# Minibinder variants against ribosomal protein bS6

The target is small ribosomal subunit protein bS6 from Alphaproteobacteria.

Target sequence: MPLYEHVFISRQDLSGAQAESLVEHFGTVLSDNGGKVVDTEYWGVKTMAYKINKNRKGHYAYMRTDAPSDAVQEMERLMRLHDDVMRVLTIKVDEHQEGPSIQMQKRDEREDRRRERR

Starting binder: GLEERKFKKQVKLAKKYIPPEAMPILNNLQKAFKRAAKAKGGDIKKMKSVVKQAAKLVKFWKSIQ

A model of the two together, with the target as the first chain:
């Protein structure tokens, strides 16, 4: 099946738990439509350069998927219709990224620097 | 070739607009383009697809600037 990577941004006024529930929700949509969620990452709240619907921040979520195109299209359709989702990106890829994203790597690097600076 | 020039343009734009956390996505597209370009006879269809994905990446991040 084709491989994809996704990023979506949700409203800043959600809790982190609500934002992570959205990731789980869309993963279920994909699975119900014959796809497979390979991996997900929650990138946390990040500042945007410009406001989106009066939001200057948003919850960033990342998904790696292995799914037929119609399953991805259905998930993406529901993401774009969802009241809490502001932006959606879907990228078709030949292979998924290996290991954690750069965002997760940067969090690890910051913890390492704190320990070194004791 | 033409697809190589298009891809290089998208990479330059991506580096201007995308945040560091998205750079691995761009790196993965660069790997895919190199692989398609090295295929025997060049895989033009796949190269075009990768250019399209790079353009989507740019459009997404540019829209939130």
């Amino acid at each position: 099946m084709p491989l994809y990577e996704h990023v979506f941004i949700s409203r800043q006024d959600l809790s982190g738990a609500q934002a992570e529930s959205l990731v789980e929700h869309f993963g279920t949509v994909l699975s119900d439509n014959g796809g497979k969620v390979v991996d997900t990452e929650y990138w946390g709240v990040k500042t945007m350069a410009y406001k989106i619907n009066k939001n200057r921040k948003g919850h960033y979520a990342y998904m790696r998927t292995d799914a037929p195109s119609d399953a991805v299209q259905e998930m993406e359709r529901l993401m774009r219709l969802h009241d809490d989702v502001m932006r959606v990106l879907t990228i078709k890829v030949d292979e998924h990224q290996e290991g954690p994203s750069i965002q997760m790597q940067k969090r690890d690097e910051r913890e390492d620097r704190r320990r070194e600076r004791r | 070739g033409l697809e190589e020039r298009k891809f290089k343009k998208q990479v330059k734009l991506a580096k201007k607009y995308i945040p560091p956390e998205a750079m691995p996505i761009l790196n993965n597209l660069q790997k895919a383009f190199k692989r398609a370009a090295k295929a025997k006879g060049g895989d033009i269809k796949k190269m075009k697809s990768v250019v399209k994905q790079a353009a989507k990446l740019v459009k997404f991040w540019k829209s939130i600037q």

All structures and outcomes here are computed predictions, and none has been confirmed by experiment.

## 1. Glu21Asp/Gln53Asn/Lys56Leu/Phe60Thr

In the starting binder, the first parent, Glu21 forms a salt bridge with target Lys46, while Gln53 and Lys56 hydrogen-bond to the target backbone at Lys92 and Thr90. Phe60 lies against target Val7, Ile9, Arg87, Val88 and Leu89.

This variant is predicted to be a much weaker binder than the parent. It finds no reliable pose. Small, polar threonine probably cannot cover that largely hydrophobic patch, though any of the mutations could contribute.

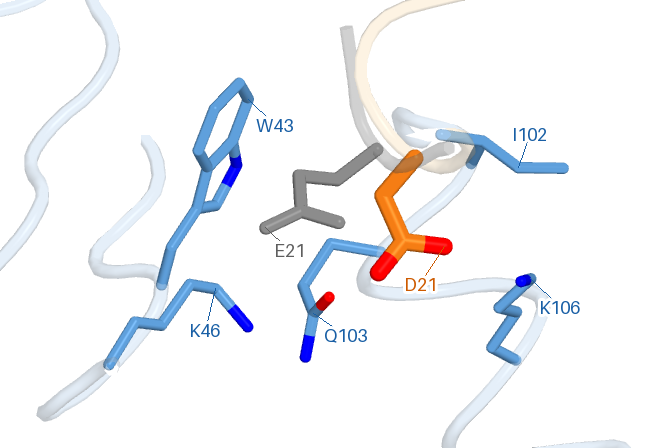
Glu21Asp overlaid on the parent's pose near target Trp43 and Lys46, with the old side chain gray, the new one orange and target residues blue. These views use one predicted model apiece and draw its polar contacts as dashes; only those that persist from model to model count as bonds in the text.

## 2. Glu21Asp/Leu29Val/Ser63Met/Ile64Glu

Besides its salt bridge, binder Glu21 touches target Trp43. Leu29 and Ser63 only graze the target, while Ile64 meets target Ile52 and Arg87 and shares a backbone hydrogen bond with Ala49.

Built from the parent, this variant is the weaker binder in the prediction. Asp21 still pairs with target Lys46, but Glu64 makes no lasting contact, suggesting that a charge suits position 64 poorly.

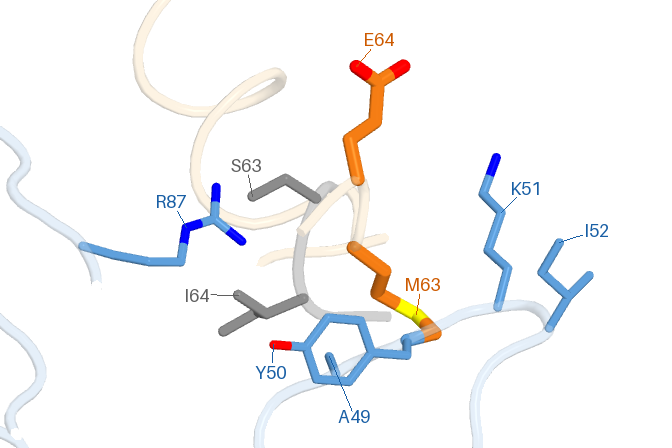
Ile64Glu and Ser63Met near target Ala49, Ile52 and Arg87, with the parent overlaid on the new pose.

## 3. Glu21Lys/Phe60Ile

Binder Glu21 pairs with target Lys46, and Phe60 covers the strand surface around target Val7 and Leu89.

This form is predicted to grip the target far less tightly. No dependable pose emerges. Lys21 would face a like charge, and isoleucine lacks the ring's broad face; either could be responsible.

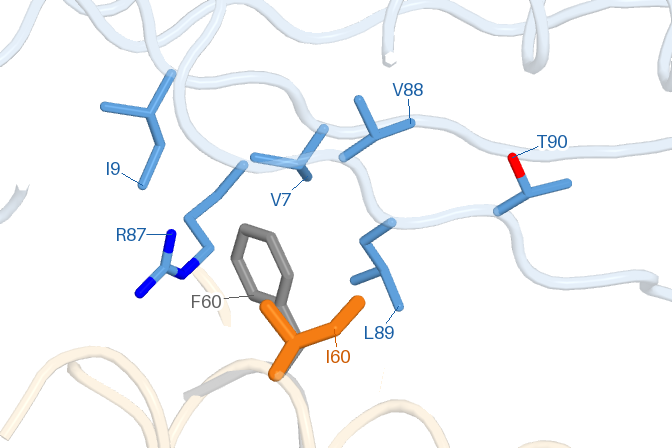
Phe60Ile overlaid on the parent's pose near target Val7, Ile9 and Leu89.

## 4. Glu21Gln/Ile25Leu/Phe60Leu/Ile64Tyr

Binder Glu21, Phe60 and Ile64 hold the contacts described above, and Ile25 brushes target Glu5, Val7, Tyr62 and Gln97.

The predicted outcome against the parent is a large loss. Placement is again uncertain. Even leucine may be no substitute for Phe60, although the neutralized position 21 and the bulky Tyr64 are also suspects.

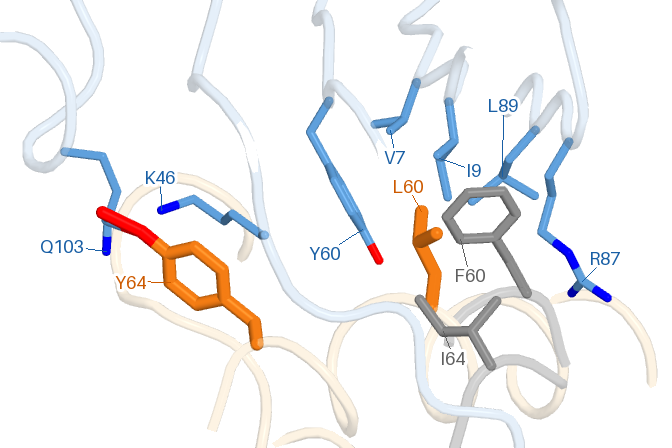
Phe60Leu and Ile64Tyr near target Val7, Ile9, Tyr60 and Arg87.

## 5. Asn28His/Lys31Ala

In binder helix 2, Asn28 hydrogen-bonds to the backbone of target Glu95, a loop residue that Lys31 lightly touches.

The modelled complex binds less tightly than the parent's. His28 bonds to target Glu5 and touches Gln97, while Ala31 loses contact. Removing a positive charge beside an acidic loop may outweigh the new bond.

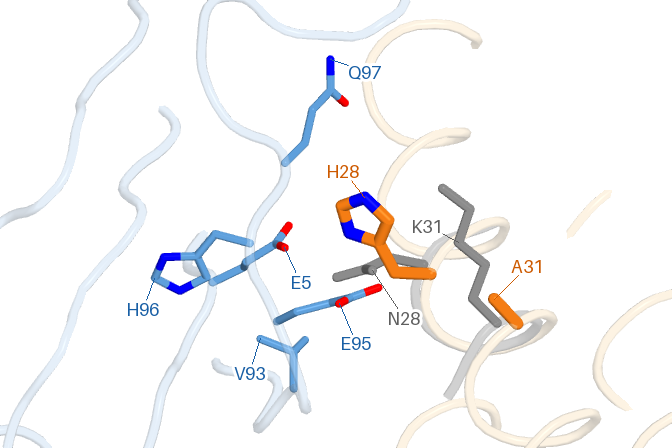
Asn28His and Lys31Ala near target Glu5, Glu95 and Gln97.

## 6. Met23Lys/Ser49Glu/Trp61Phe/Ile64Leu

Binder Met23 and Ser49 have no stable target contacts. In helix 3, Trp61 rests against target Val7 and Tyr60, and Ile64 against target Ile52 and Arg87.

This variant is predicted to be a stronger binder and becomes the parent. Phe61 keeps the tryptophan's partners, Glu49 grazes target Lys92, and Lys23 stays free. Leu64 retains the backbone bond to target Ala49 and now nestles against Ile9, Met48 and Tyr60. Its different branching plausibly fits this hydrophobic site better, but the mutations share the credit.

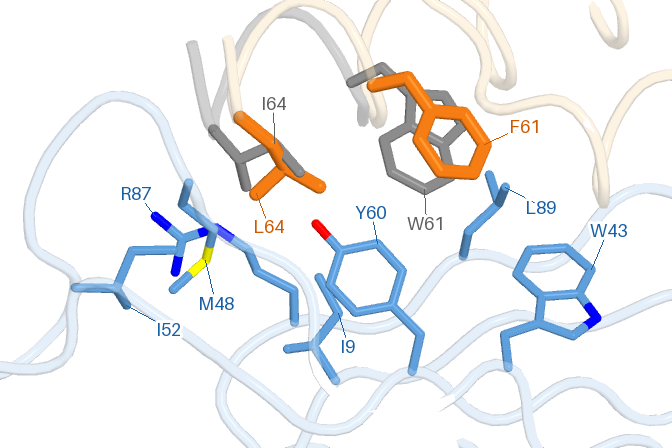
Ile64Leu and Trp61Phe near target Ile9, Met48 and Tyr60.

## 7. Glu21Leu/Lys46His/Lys56Phe/Leu57Met

Binder Glu21 bridges to target Lys46, and the binder's own Lys46 to target Asp94. Lys56 bonds to the backbone of target Thr90, and Leu57 touches target Ile91.

Made from the new parent, this variant is by far the weaker binder in the model. Leu21 keeps target Trp43, His46 hydrogen-bonds to Asp94, and Met57 meets Leu89. However, both salt bridges and the Thr90 bond disappear, and binder Phe61 loses its partners. Together these losses probably explain the drop.

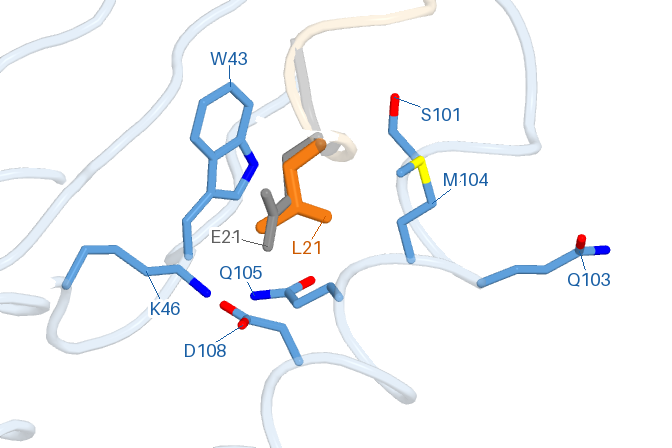
Glu21Leu near target Trp43, Lys46 and Met104.

## 8. Asn28Gln/Phe60Val/Phe61Leu/Leu64Val

Binder Asn28 bonds to the backbone of target Glu95, while Phe60, Phe61 and Leu64 cover the patch around target Val7, Ile9 and Tyr60.

This form is expected to hold the target much less tightly. It has no trustworthy pose, probably because shrinking these neighboring side chains leaves too little hydrophobic surface to bury.

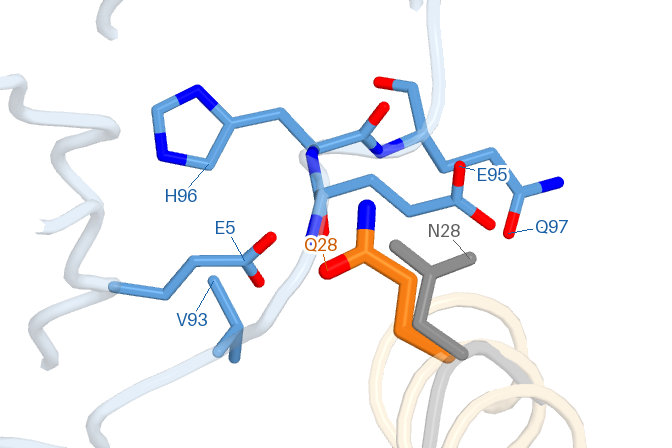
Asn28Gln overlaid on the parent's pose near target Glu5, Glu95 and Gln97.

## 9. Glu49Leu/Leu64Trp

Binder Glu49 skims target Lys92, and Leu64 sits among target Ile9, Met48 and Tyr60.

Relative to the parent, the computed outcome is a loss. Leu49 makes no lasting contact. Trp64 keeps the backbone bond but trades leucine's hydrophobic partners for target Arg56, suggesting that it is too large for the site.

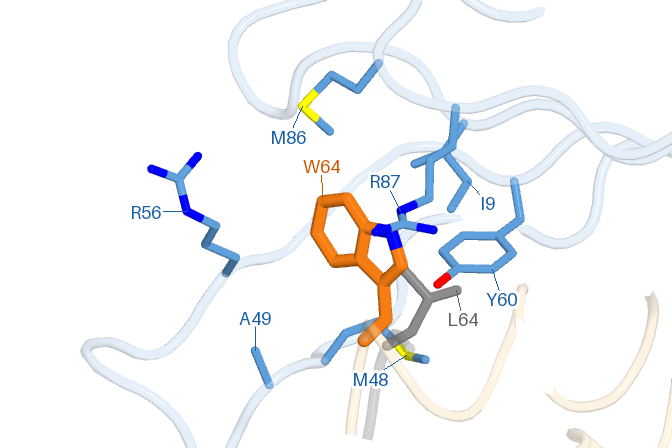
Leu64Trp near target Ile9, Met48, Arg56 and Tyr60.

## 10. Ala22Met/Leu64Phe

Binder Ala22 lies against target Trp43, and Leu64 occupies the site beside target Met48 and Tyr60.

The complex is predicted to bind far less tightly than the parent's. Met22 reaches target Val7, which binder Phe61 no longer touches. Phe64 loses target Tyr60, and its backbone bond moves from Ala49 to Tyr50. The extra bulk may disturb a close fit.

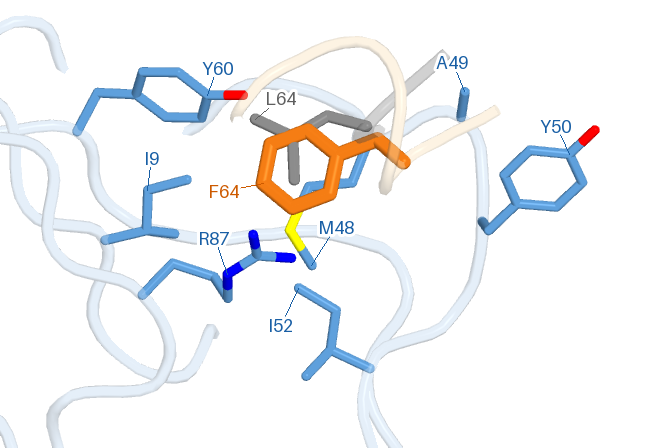
Leu64Phe near target Ile9, Met48, Tyr50 and Tyr60.

## 11. Asn28Ala/Ala32Ser

Binder Asn28 bonds to the backbone of target Glu95, and Ala32, a helical turn away, just reaches target Asp94.

This variant is a stronger predicted binder and becomes the parent. Ala28 rests against target Gln97, Ser32 hydrogen-bonds to Asp94, and binder Leu29 settles against Ile91, although binder Arg35 loses its Asp94 salt bridge. Small side chains may let helix 2 sit snugly along the loop, with the serine hydroxyl suiting the carboxylate. Neither mutation is tested alone.

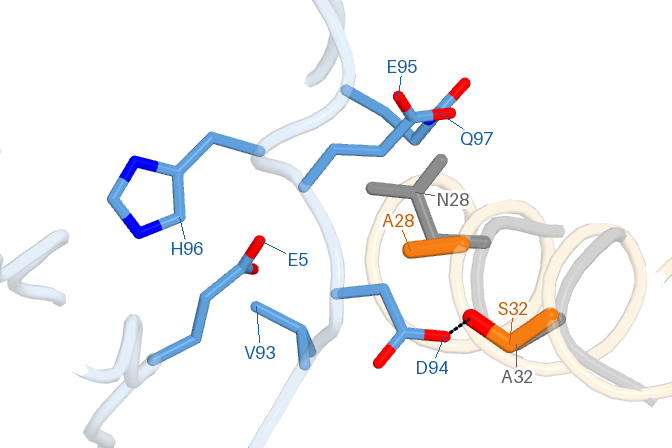
Asn28Ala and Ala32Ser near target Asp94, Glu95 and Gln97.

## 12. Lys31Gln/Arg35Tyr/Glu49Trp/Lys56Leu

Binder Lys31 and Arg35 both form salt bridges with target Glu95. Glu49 grazes target Lys92, and Lys56 bonds to the Thr90 backbone.

Derived from the updated parent, this variant is predicted to be much the weaker binder. Trp49 leans on target Lys92, but Gln31 and Tyr35 lose contact and Leu56 cannot make the hydrogen bond. Added hydrophobic bulk apparently does not replace those polar links.

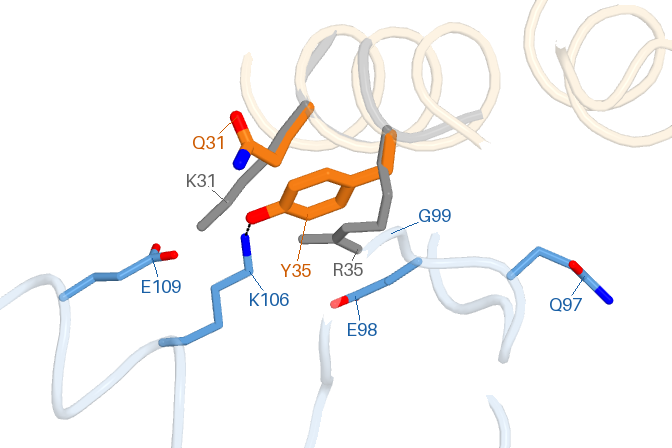
Lys31Gln and Arg35Tyr near target Gln97, Glu98 and Glu109, with the parent overlaid on the new pose.

## 13. Lys9Arg/Asn27Arg

Binder Lys9, in helix 1, has no stable target contact, while Asn27 touches target Gln97.

This form is modelled to grip the target about as tightly as the parent, which stays. Arg9 remains free and Arg27 keeps the Gln97 contact, so position 27 seems to tolerate a longer, charged side chain.

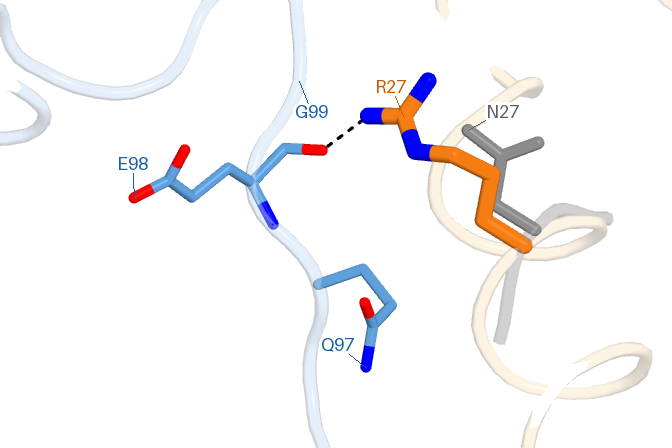
Asn27Arg near target Gln97, Glu98 and Gly99.

## 14. Glu3Asn/Lys6Glu

Binder Glu3 and Lys6 sit in helix 1 without lasting target contacts.

The predicted outcome is a wash, and the parent is kept. Neither new residue engages the target, which likely explains why even a charge reversal matters little.

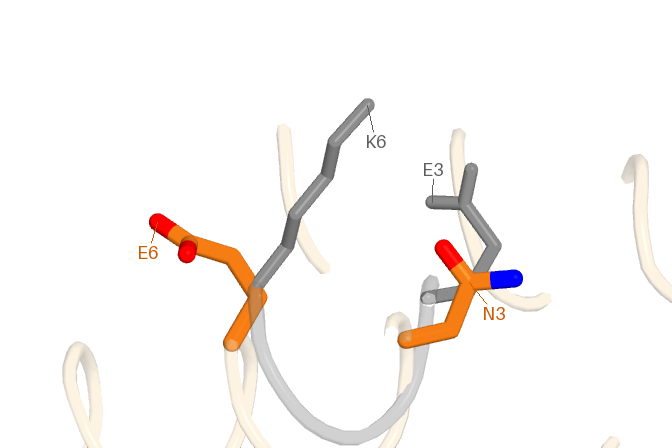
Glu3Asn and Lys6Glu, with no target residue close enough to be drawn.

## 15. Ala22Ser/Gln53Met

Binder Ala22 touches target Trp43, and Gln53 hydrogen-bonds to the backbone of target Lys92.

The modelled complex binds much less tightly than the parent's. Ser22 only brushes Trp43, while Met53 lies against target Ile91 and Lys92 without the bond. The likely costs are a polar group beside an aromatic ring and an unpartnered target backbone group.

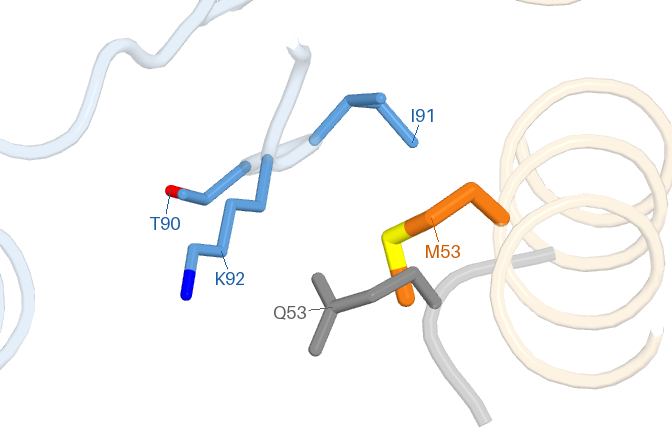
Gln53Met near target Thr90, Ile91 and Lys92.

## 16. Ile25Trp/Lys56Asn

Binder Ile25 fits against target Glu5, Tyr62 and Ile91, and Lys56 bonds to the Thr90 backbone.

This variant is predicted to be a far weaker binder than the parent. Trp25 hydrogen-bonds to target Glu5 and touches Leu89 and Ile91, but the binder shifts, losing its contacts with target Trp43 and Lys46. The large ring may push helix 2 aside, and Asn56 seems too short to reach Thr90.

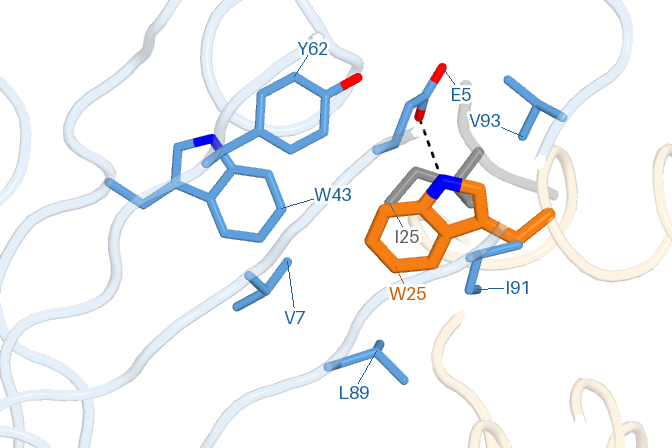
Ile25Trp near target Glu5, Tyr62, Leu89 and Ile91.

## 17. Ala22Gln/Phe61Met

Binder Ala22 meets target Trp43, and Phe61 meets target Val7 and Tyr60.

Built from the same parent, this variant is much the weaker binder in the prediction. The pose moves, Gln22 makes only glancing contacts, Met61 has no stable partner, and the salt bridge to target Lys46 breaks. This region probably needs a small residue at 22, a ring at 61, or both.

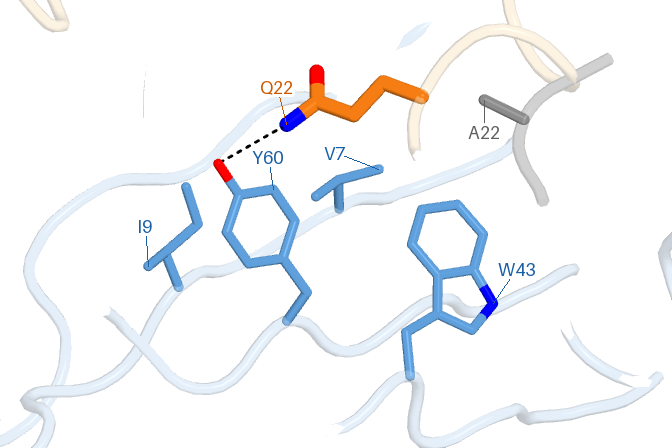
Ala22Gln near target Val7, Trp43 and Tyr60.

## 18. Pro24His/Ala28Thr/Ser32Gln/Leu64Ile

Binder Pro24 skims target Arg64, Gln97 and Gly99. Ala28 touches target Gln97, Ser32 bonds to Asp94, and Leu64 meets Ile9, Met48 and Tyr60.

This form is expected to grip the target far less tightly. Yet His24 bonds to target Glu5 and Tyr62, Thr28 meets Val93, Gln32 bonds to the Asp94 backbone, and Ile64 keeps leucine's partners. The contacts do not explain the loss, though crowding along helix 2 is possible.

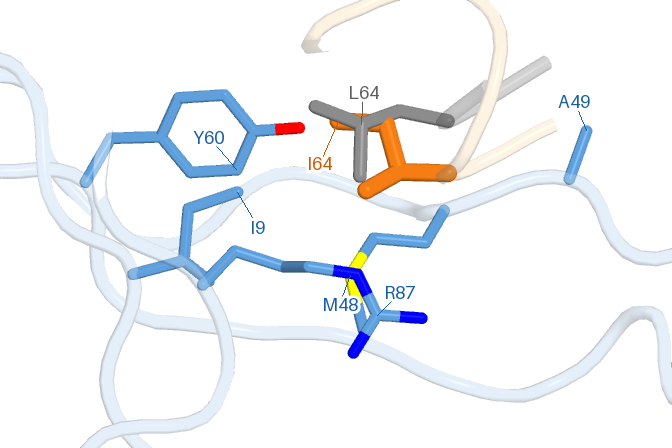
Leu64Ile near target Ile9, Met48, Ala49 and Tyr60.

## 19. Lys31Gln/Leu64Ile

Binder Lys31 forms a salt bridge with target Glu95, and Leu64 fills the hydrophobic site beside target Met48.

Against the parent, the predicted outcome is a loss. Gln31 only grazes target Glu95 and Gln97, while Ile64 retains leucine's contacts. The missing salt bridge is the more visible cause, but a subtly poorer isoleucine fit cannot be excluded.

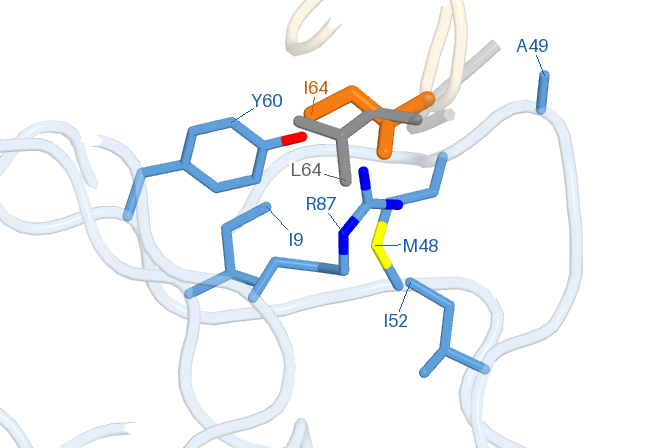
Leu64Ile near target Ile9, Met48, Ile52 and Tyr60.

## The best design and what the predictions favor

The best design is variant 11, carrying Met23Lys/Asn28Ala/Ala32Ser/Ser49Glu/Trp61Phe/Ile64Leu. It is predicted to bind far better than the starting binder, and its interface is modelled with confidence.

Final sequence: GLEERKFKKQVKLAKKYIPPEAKPILNALQKSFKRAAKAKGGDIKKMKEVVKQAAKLVKFFKSLQ

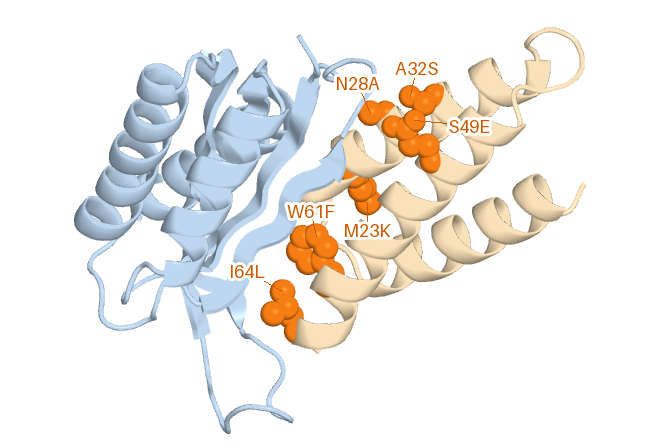
The final complex, with the target pale blue, the binder pale orange and side chains that differ from the start as orange spheres.

The predictions favor a closely fitted hydrophobic cluster on binder helix 3: Phe60, Phe61 and Leu64 over target Val7, Ile9, Met48, Tyr60 and Leu89. Every variant replacing Phe60 lacks a reliable pose, though always alongside other mutations. On helix 2, they favor Ala22 against target Trp43, Ile25 against Tyr62 and Ile91, and small residues at 28 and 32, with Ser32 bonding to target Asp94.

Around this core, they favor complementary charges: binder Glu21 for target Lys46, Lys31 and Arg35 for target Glu95, and binder Lys46 for target Asp94. Binder Gln53 and Lys56 supply hydrogen bonds to the target backbone at Lys92 and Thr90. Position 27 and the tested helix 1 positions appear tolerant.

Because mutations come in groups, each preference is an inference. The predictions argue against shrinking the helix 3 cluster, placing a charge or an aromatic ring at 64, adding bulk or polarity at 22, putting a large ring at 25, and giving up salt bridges or those backbone bonds for hydrophobic contact.